The target is thymidine kinase from Eubacteriales, possibly a single domain of it.

Target sequence: MKSMSYYMVTVLCGHVGSGKTIEITRYFKDCDILSAYNSARTMPRSKKNPTCVKQVKEISMEEYLLGKQLEKTNLYLNTYKHA

Starting binder, a nanobody (VHH) numbered sequentially along its chain: QVQLQESGGGLVQPGGSLRLSCAASGDISSAIYEGWYRQSPGKQRELVATIFHNGSIYHVYSVKGRFTISRENAKNAWYLQMNSLKPEDTGVYYCHAQPRGGGTSWGQGTQVTVSS

In silico complex, binder last:
């Protein structure tokens, strides 16, 4: 039976209007870990240096589903998704 | 352009060990990640292991506990130590790097054959 793979990636991003940074976590499924890594590290307002990725790991389906719910309520992610 | 060259492949019995090496032609200290892929006969190339820039290491489930990726920055090289080899590990192994400036680098491949 073929299993699905799930990942989380945490990146440092700029914070609108403050000049400070925040950590943003995105959650991925049905891809390889390098695709997830690259997608997260290149999101708008990510810090554009190699150290911007603070965490990358494979996660369970349960962690993925919870994480996707957290993404839906994350104002930083929802504010920039249409820009 | 960074050029990559694999070495260390060969024929080995099940349970045996091999160490693959990848040498880069230039400085890869700023690379986003380096790693190893393999391609078995009749299958697509698949990721085996990766070292990310932040030092995190990833091994696919099928090789966890048997394979270990490592890096030697001073030599612009990284390695794959393969222990407890199985016939299903047979394939062409490619080293891979993603430079910061874009463009993906691949080696030409080295054959690993695990057969009794």
């Amino acid at each position: 039976m073929k299993s699905m793979s799930y990942y989380m990636v945490t990146v440092l991003c700029g914070h609108v209007g403050s000049g400070k940074t925040i950590e943003i976590t995105r959650y991925f499924k049905d891809c390889d870990i390098l695709s997830a890594y690259n997608s997260a590290r290149t999101m708008p307002r990510s810090k554009k240096n190699p150290t911007c990725v603070k965490q990358v790991k494979e996660i369970s389906m349960e962690e993925y589903l919870l994480g996707k719910q957290l993404e839906k309520t994350n104002l930083y992610l929802n504010t920039y998704k249409h820009a | 352009q960074v050029q990559l060259q694999e070495s260390g492949g060969g024929l080995v019995q099940p349970g045996g060990s091999l160490r693959l090496s990848c040498a880069a032609s230039g400085d890869i200290s700023s690379a986003i990640y380096e790693g190893w892929y393999r391609q078995s006969p009749g299958k697509q190339r698949e990721l085996v292991a990766t070292i990310f820039h932040n030092g995190s290491i990833y091994h696919v489930y099928s090789v966890k506990g048997r394979f270990t990726i490592s890096r030697e920055n001073a030599k612009n090289a990284w390695y794959l130590q393969m222990n407890s080899l199985k016939p299903e590990d047979t394939g062409v192994y490619y080293c891979h790097a993603q430079p910061r400036g874009g463009g993906t680098s691949w080696g030409q491949g080295t054959q690993v054959t695990v057969s009794s």

None of these binders has been made or tested, so every structure and binding effect here is a prediction.

## Step 1: Positions 52, 58 and 100

Q: What happens when the starting binder receives p.Phe52Ser and p.Tyr58Arg in CDR2, along with p.Arg100Gly in CDR3?

A: The variant is a poorer predicted binder. It gives up two aromatic rings in CDR2 and a long, charged side chain in CDR3. Neither it nor the starting design can be placed reliably on the target, so there are no contacts to explain the loss. The starting design remains the current lead.

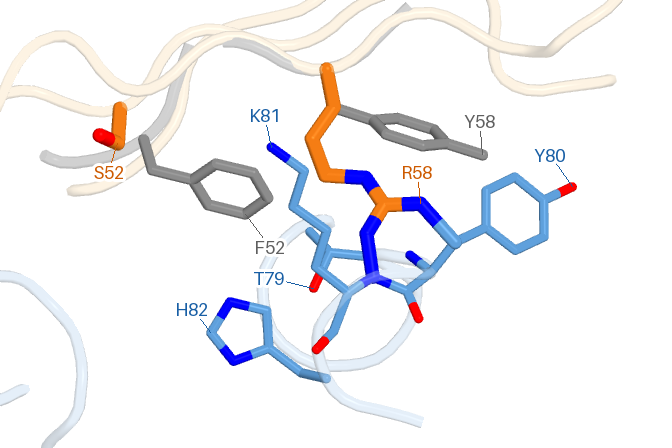
p.Tyr58Arg and p.Phe52Ser near target Thr79, Tyr80, Lys81 and His82, with the old binder overlaid on the new pose, old side chains in gray, new ones in orange and target residues in blue. These views use one predicted model apiece and draw its polar contacts as dashes; the text follows the consensus of the predictions, so the two can differ.

## Step 2: Positions 33, 52 and 100

Q: How does the binder fare with p.Tyr33Phe in CDR1, p.Phe52Leu in CDR2 and p.Arg100Asp in CDR3?

A: Together they are predicted to diminish binding. The replacements remove a hydroxyl, trade a ring for a branched aliphatic group and reverse a charge. The binding mode is still uncertain, and the loss cannot be traced to any one of them. The current lead is unchanged.

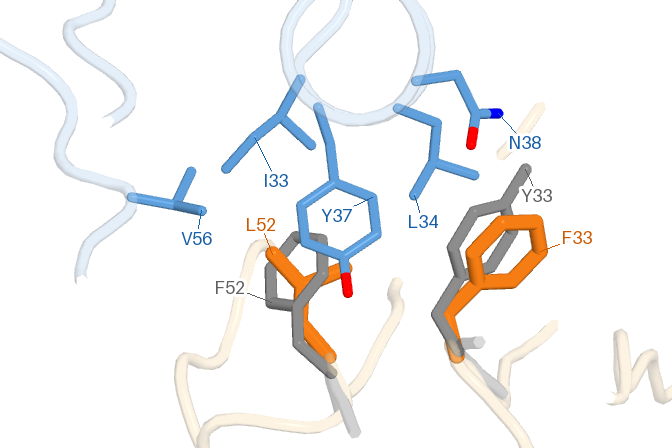
p.Phe52Leu and p.Tyr33Phe with target Ile33, Leu34, Tyr37, Asn38 and Val56.

## Step 3: Positions 32, 52 and 53

Q: What is the effect of combining p.Ile32Asp in CDR1 with p.Phe52Tyr and p.His53Glu in CDR2?

A: The predicted effect is negative. The binder gains two acidic side chains and a hydroxyl, but still has no dependable position on the target, which leaves the cause open. The starting design stays in place.

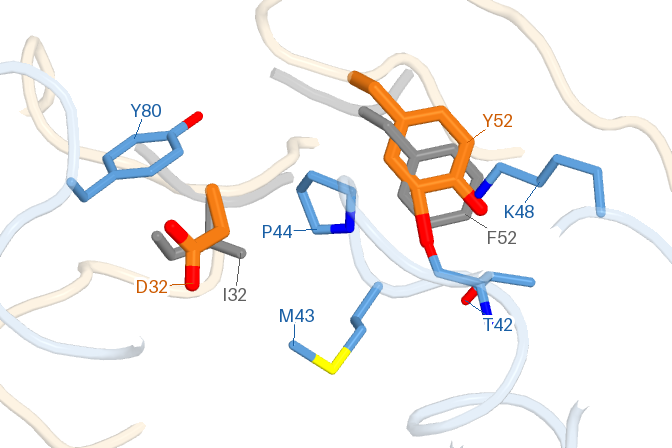
p.Phe52Tyr and p.Ile32Asp near target Thr42, Met43, Pro44, Lys48 and Tyr80, with the old binder overlaid on the new pose.

## Step 4: Position 56

Q: What does p.Ser56Asp do on its own in CDR2?

A: It brings a large predicted gain. With serine here the binder has no well-defined placement, whereas with aspartate it settles onto the target. Binder Asp56 rests against target Val56, a strand residue, and hydrogen-bonds to its backbone.

A carboxylate is a strong acceptor for an exposed backbone NH and reaches farther than a serine hydroxyl, which may be why it helps fix CDR2 in place. This variant becomes the current lead.

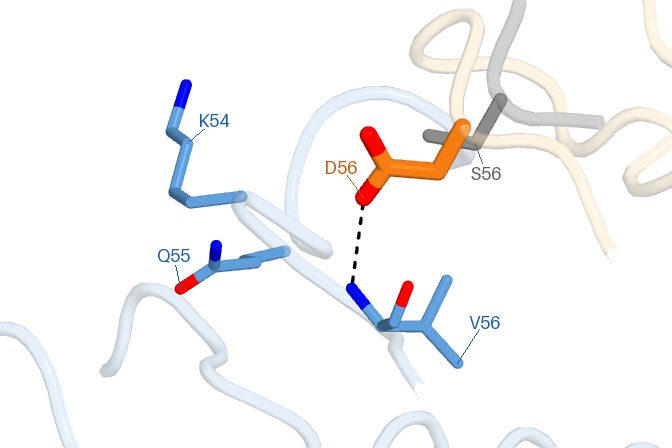
p.Ser56Asp beside target Lys54, Gln55 and Val56.

## Step 5: Position 100

Q: How does the current lead respond to p.Arg100Gln in CDR3?

A: The result is a better predicted binder. Like the arginine, binder Gln100 hydrogen-bonds to the backbone of target Lys48 and lies against target Asn49 and Pro50, so the contacts do not account for the gain.

One possibility is charge. Target Arg41 and Lys48 make this area positive, and glutamine can keep the hydrogen bond without bringing another positive charge close. Gln100 joins Asp56 in the current lead.

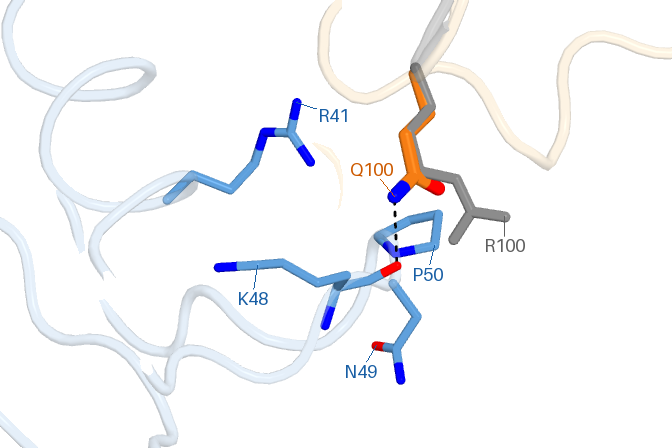
p.Arg100Gln with target Arg41, Lys48, Asn49 and Pro50.

## Step 6: Positions 31, 33 and 102

Q: What comes of p.Ala31Leu and p.Tyr33Phe in CDR1, together with p.Gly102Phe in CDR3?

A: The combination is predicted to be deleterious. Binder Phe33 keeps the tyrosine's packing against Leu34 and Tyr37 on the target helix but, lacking a hydroxyl, loses its hydrogen bond to target Asn38. Binder Gln98 bonds to Asn38 instead.

Binder positions 31 and 102 make no lasting contact before or after, so their added hydrophobic bulk finds no partner. Which replacement causes the loss is unresolved, and the set is not kept.

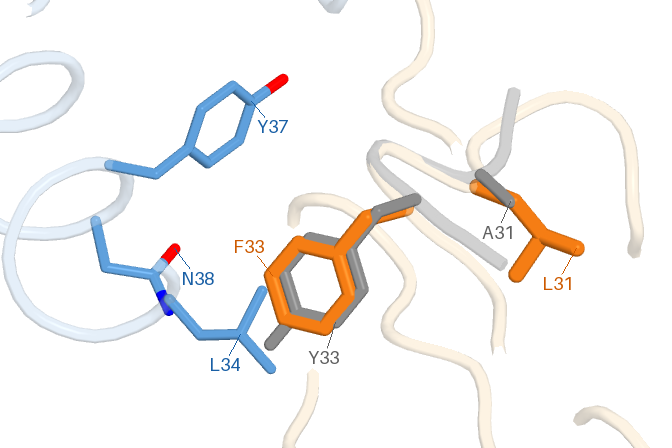
p.Tyr33Phe and p.Ala31Leu with target Leu34, Tyr37 and Asn38.

## Step 7: Position 53

Q: What follows from p.His53Asn in CDR2?

A: A predicted loss. Binder His53 sits against Pro50 of the target, while the smaller asparagine only grazes target Tyr37, Pro50 and Thr51. A flat aromatic ring is a good partner for proline, and an amide probably covers that surface less well. The current lead keeps its histidine.

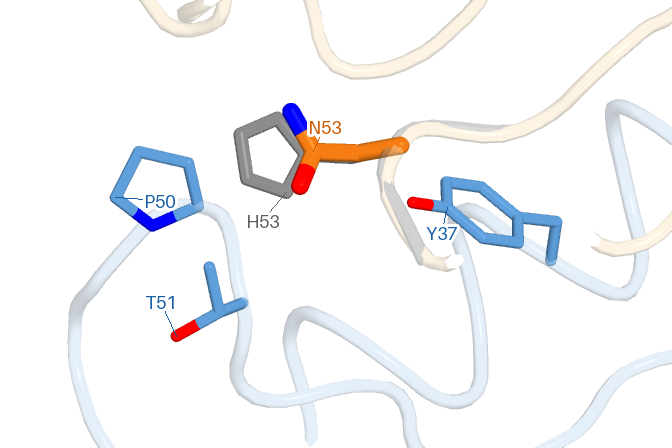
p.His53Asn with target Tyr37, Pro50 and Thr51.

## Step 8: Position 31

Q: What does p.Ala31Leu do in CDR1 when made alone?

A: It is predicted to be neutral. Binder Ala31 has no persistent contact, and leucine merely brushes target Pro50. Meanwhile binder Gln100 leaves Pro50 to pack against and hydrogen-bond with target Arg41, to no net benefit. Position 31 seems to lie at the rim of the interface, and the current lead stands.

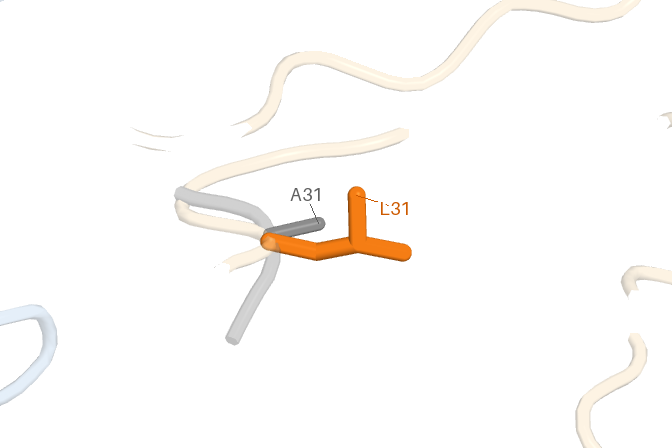
p.Ala31Leu, with no target residue near enough to be drawn.

## Step 9: Position 52

Q: How does p.Phe52Trp in CDR2 affect the binder?

A: It is predicted to diminish binding sharply. Binder Phe52 nestles among target Ile33, Leu34 and Tyr37 on the helix and Val56 on the strand. With tryptophan, the binder can no longer be placed with any certainty.

This hydrophobic patch apparently accommodates a phenyl ring but not the larger indole. Phe52 is retained.

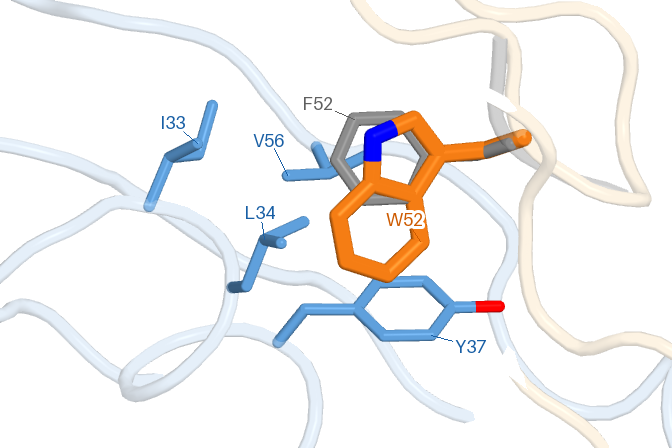
p.Phe52Trp with target Ile33, Leu34, Tyr37 and Val56, the variant overlaid on the earlier design's pose.

## Step 10: Position 56

Q: What happens with p.Asp56Val in the binder's CDR2?

A: The predicted effect is strongly negative. Valine's side chain cannot form the aspartate's hydrogen bond to the backbone of target Val56, and it keeps no stable contact with the target.

The changes spread. Binder Asn54 loses its hydrogen bond to the backbone of target Lys54, the backbone of binder Ile32 loses its bond to target Tyr37, and binder Lys64 loses its salt bridge with target Glu58. A new hydrogen bond from binder Tyr58 to Glu58 does not compensate. Asp56 appears to steady much of the interface, and it stays.

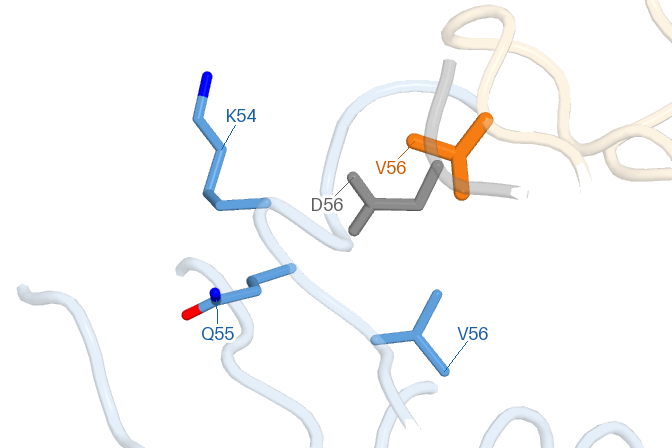
p.Asp56Val beside target Lys54, Gln55 and Val56.

## Step 11: Positions 33, 53 and 102

Q: How do p.Tyr33Phe in CDR1, p.His53Asn in CDR2 and p.Gly102Phe in CDR3 perform together?

A: They give a much poorer predicted binder. Binder Phe33 still lies against target Leu34 and Tyr37 but has no bond to Asn38, and binder Phe102 finds no steady partner. Binder Asn53 trades the histidine's packing on target Pro50 for hydrogen bonds to target Tyr37 and the Pro50 backbone. Binder Ile32 also slips off Pro50, and binder Gln100 off target Asn49.

Since p.His53Asn is a predicted loss by itself, it probably contributes, though it need not explain the whole drop. None of the replacements is adopted.

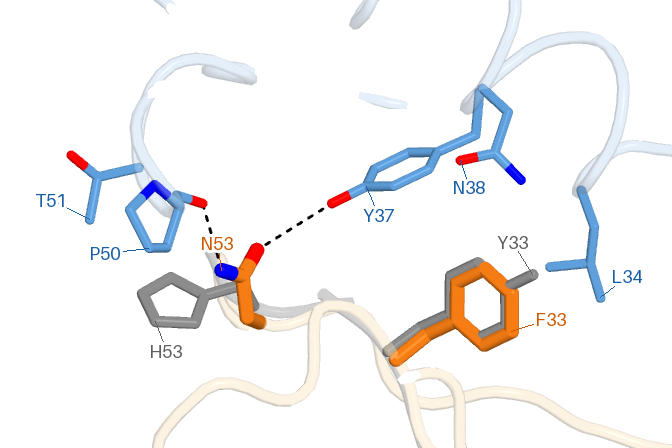
p.Tyr33Phe and p.His53Asn with target Leu34, Tyr37, Asn38, Pro50 and Thr51.

## Step 12: Position 53

Q: What is the outcome of p.His53Ser in CDR2?

A: A large predicted loss. Binder Ser53 still touches target Pro50 and even adds a hydrogen bond to its backbone, so the contacts alone do not explain the drop. Serine offers far less surface than histidine, and the ring's coverage may matter more than an extra polar bond. His53 remains in the current lead.

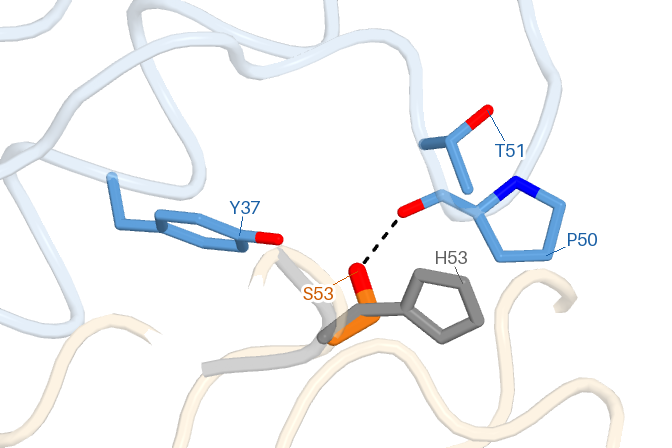
p.His53Ser with target Tyr37, Pro50 and Thr51.

## Step 13: Positions 31, 32 and 33

Q: What happens when CDR1 receives p.Ala31Leu, p.Ile32Trp and p.Tyr33Phe at once?

A: The trio is predicted to boost binding. Binder Trp32 keeps the isoleucine's backbone hydrogen bond to target Tyr37 and its packing against target Tyr37, Arg41 and Pro50, while reaching on to Asn49 and Cys52. Binder Leu31 only skims Pro50.

Binder Phe33 stays against target Leu34 and Tyr37, and binder Gln98 takes over the hydrogen bond to target Asn38. Binder Gln100 loses its bond to the backbone of target Lys48.

The broad indole is a plausible source of the gain, since p.Ala31Leu alone is predicted to be neutral. However, p.Ile32Trp is never made alone, so the credit belongs to the set. All three enter the current lead.

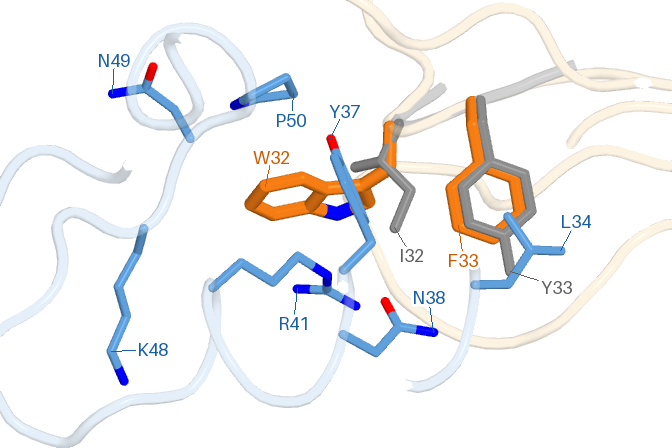
p.Ile32Trp and p.Tyr33Phe with target Leu34, Tyr37, Asn38, Arg41, Lys48, Asn49 and Pro50.

## Step 14: Position 30

Q: What does p.Ser30Gly do in CDR1?

A: Predicted binding is essentially unchanged. Serine and glycine alike make only glancing contact with target Pro50, which suggests that the binder's side chain here contributes little. The current lead keeps Ser30.

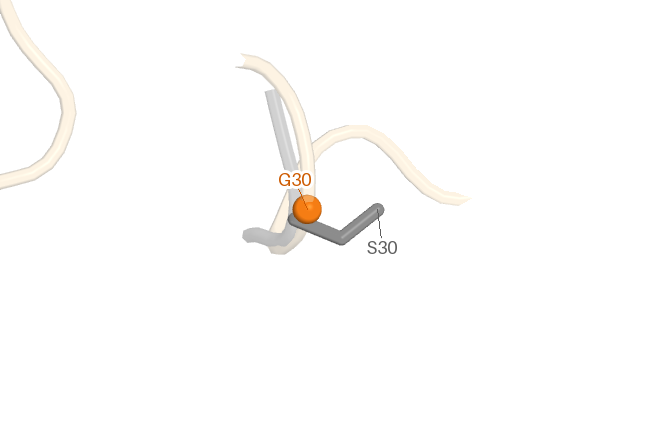
p.Ser30Gly, with no target residue within drawing range.

## Step 15: Position 56

Q: With the new CDR1 in place, how does the binder take p.Asp56Val?

A: The replacement is predicted to be deleterious, though less severely than in step 10. This time the binder's valine does lean on target Val56, but the backbone hydrogen bond is gone, as is the bond between binder Gln98 and target Asn38. Nonpolar contact seems an inadequate substitute for the carboxylate, and Asp56 is kept.

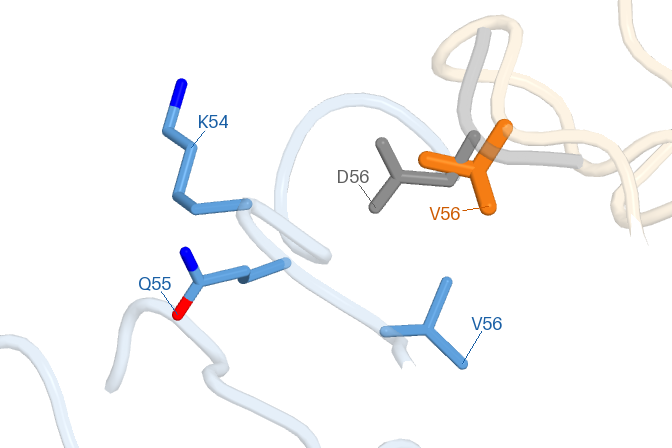
p.Asp56Val in the binder carrying Trp32, beside target Lys54, Gln55 and Val56.

## Step 16: Position 53

Q: How does p.His53Glu in CDR2 fare as a single replacement?

A: The variant is a poorer predicted binder. Binder His53 now lies against both Pro50 and Thr51 of the target. Glutamate keeps the Pro50 contact and forms a salt bridge with target Arg41, but gives up Thr51.

Around it, binder Trp32 shifts from target Asn49 and Pro50 to Thr42, binder Gln100 leaves Pro50, and binder Asn54 picks up contact with target Val53. The salt bridge apparently does not repay the disturbed packing around the proline. The current lead is unchanged.

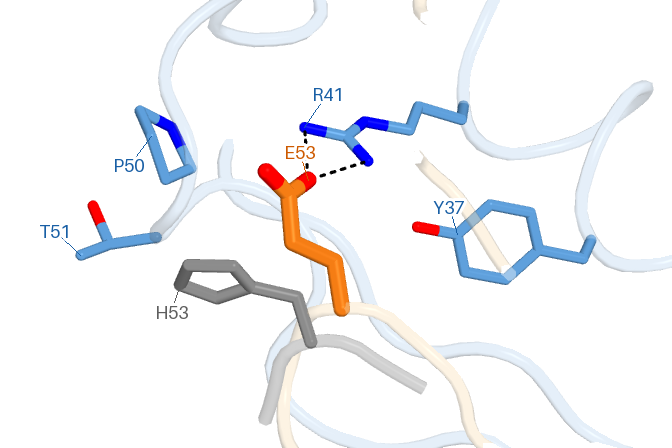
p.His53Glu with target Tyr37, Arg41, Pro50 and Thr51.

## Step 17: Position 56

Q: What is the effect of p.Asp56Leu in CDR2?

A: It is predicted to diminish binding greatly. Binder Leu56 touches target Gln55 as well as Val56, but cannot supply the hydrogen bond to the Val56 backbone. Binder Asn54 also switches its backbone partner from target Lys54 to Val53, hinting that CDR2 has shifted along the strand. As with valine, a hydrophobic side chain seems to leave the strand's polar edge unsatisfied, and Asp56 stays.

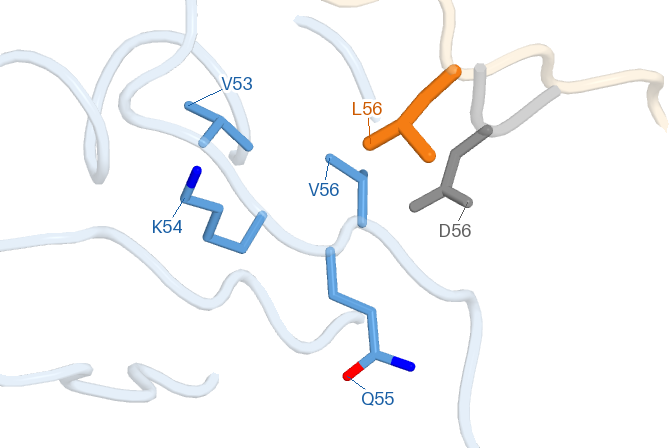
p.Asp56Leu with target Val53, Lys54, Gln55 and Val56.

## The resulting design

The best design overall comes from step 13 and carries p.Ala31Leu, p.Ile32Trp, p.Tyr33Phe, p.Ser56Asp and p.Arg100Gln. It is a far better predicted binder than the starting design, and its interface is modelled with confidence.

Final sequence: QVQLQESGGGLVQPGGSLRLSCAASGDISSLWFEGWYRQSPGKQRELVATIFHNGDIYHVYSVKGRFTISRENAKNAWYLQMNSLKPEDTGVYYCHAQPQGGGTSWGQGTQVTVSS

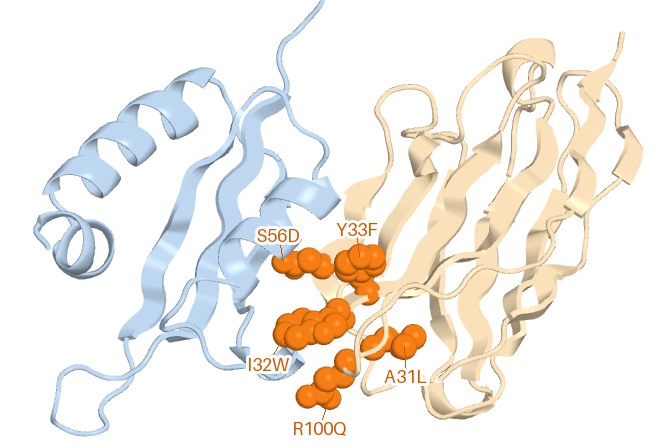
The whole final complex, with the target in pale blue, the binder in pale orange and the side chains that differ from the start as orange spheres.

## What this target wants from a binder

Along the target strand, the predictions favor polar partners. Foremost is binder Asp56, bonded to the backbone of target Val56. Binder Asn54 bonds to the backbone of target Lys54, and framework Lys64 pairs with target Glu58.

On the target helix, they favor closely fitted hydrophobic side chains. Binder Phe52 covers target Ile33, Leu34, Tyr37 and Val56, with binder Phe33 and Tyr58 alongside. Binder Tyr37, Leu47 and Thr50 gather around target Leu34, while binder Gln98 supplies a hydrogen bond to target Asn38.

Around target Pro50, they favor rings: histidine at binder position 53 and, as part of the combined CDR1 change, tryptophan at 32. Neutral glutamine is preferred to arginine at binder position 100, while positions 30 and 31 seem to matter little.

The predictions argue against valine, leucine or a return to serine at binder position 56, tryptophan at 52, and asparagine, serine or glutamate at 53, even where these add a hydrogen bond or salt bridge. Phenylalanine at binder position 102 finds no partner and appears only in combinations with a predicted loss.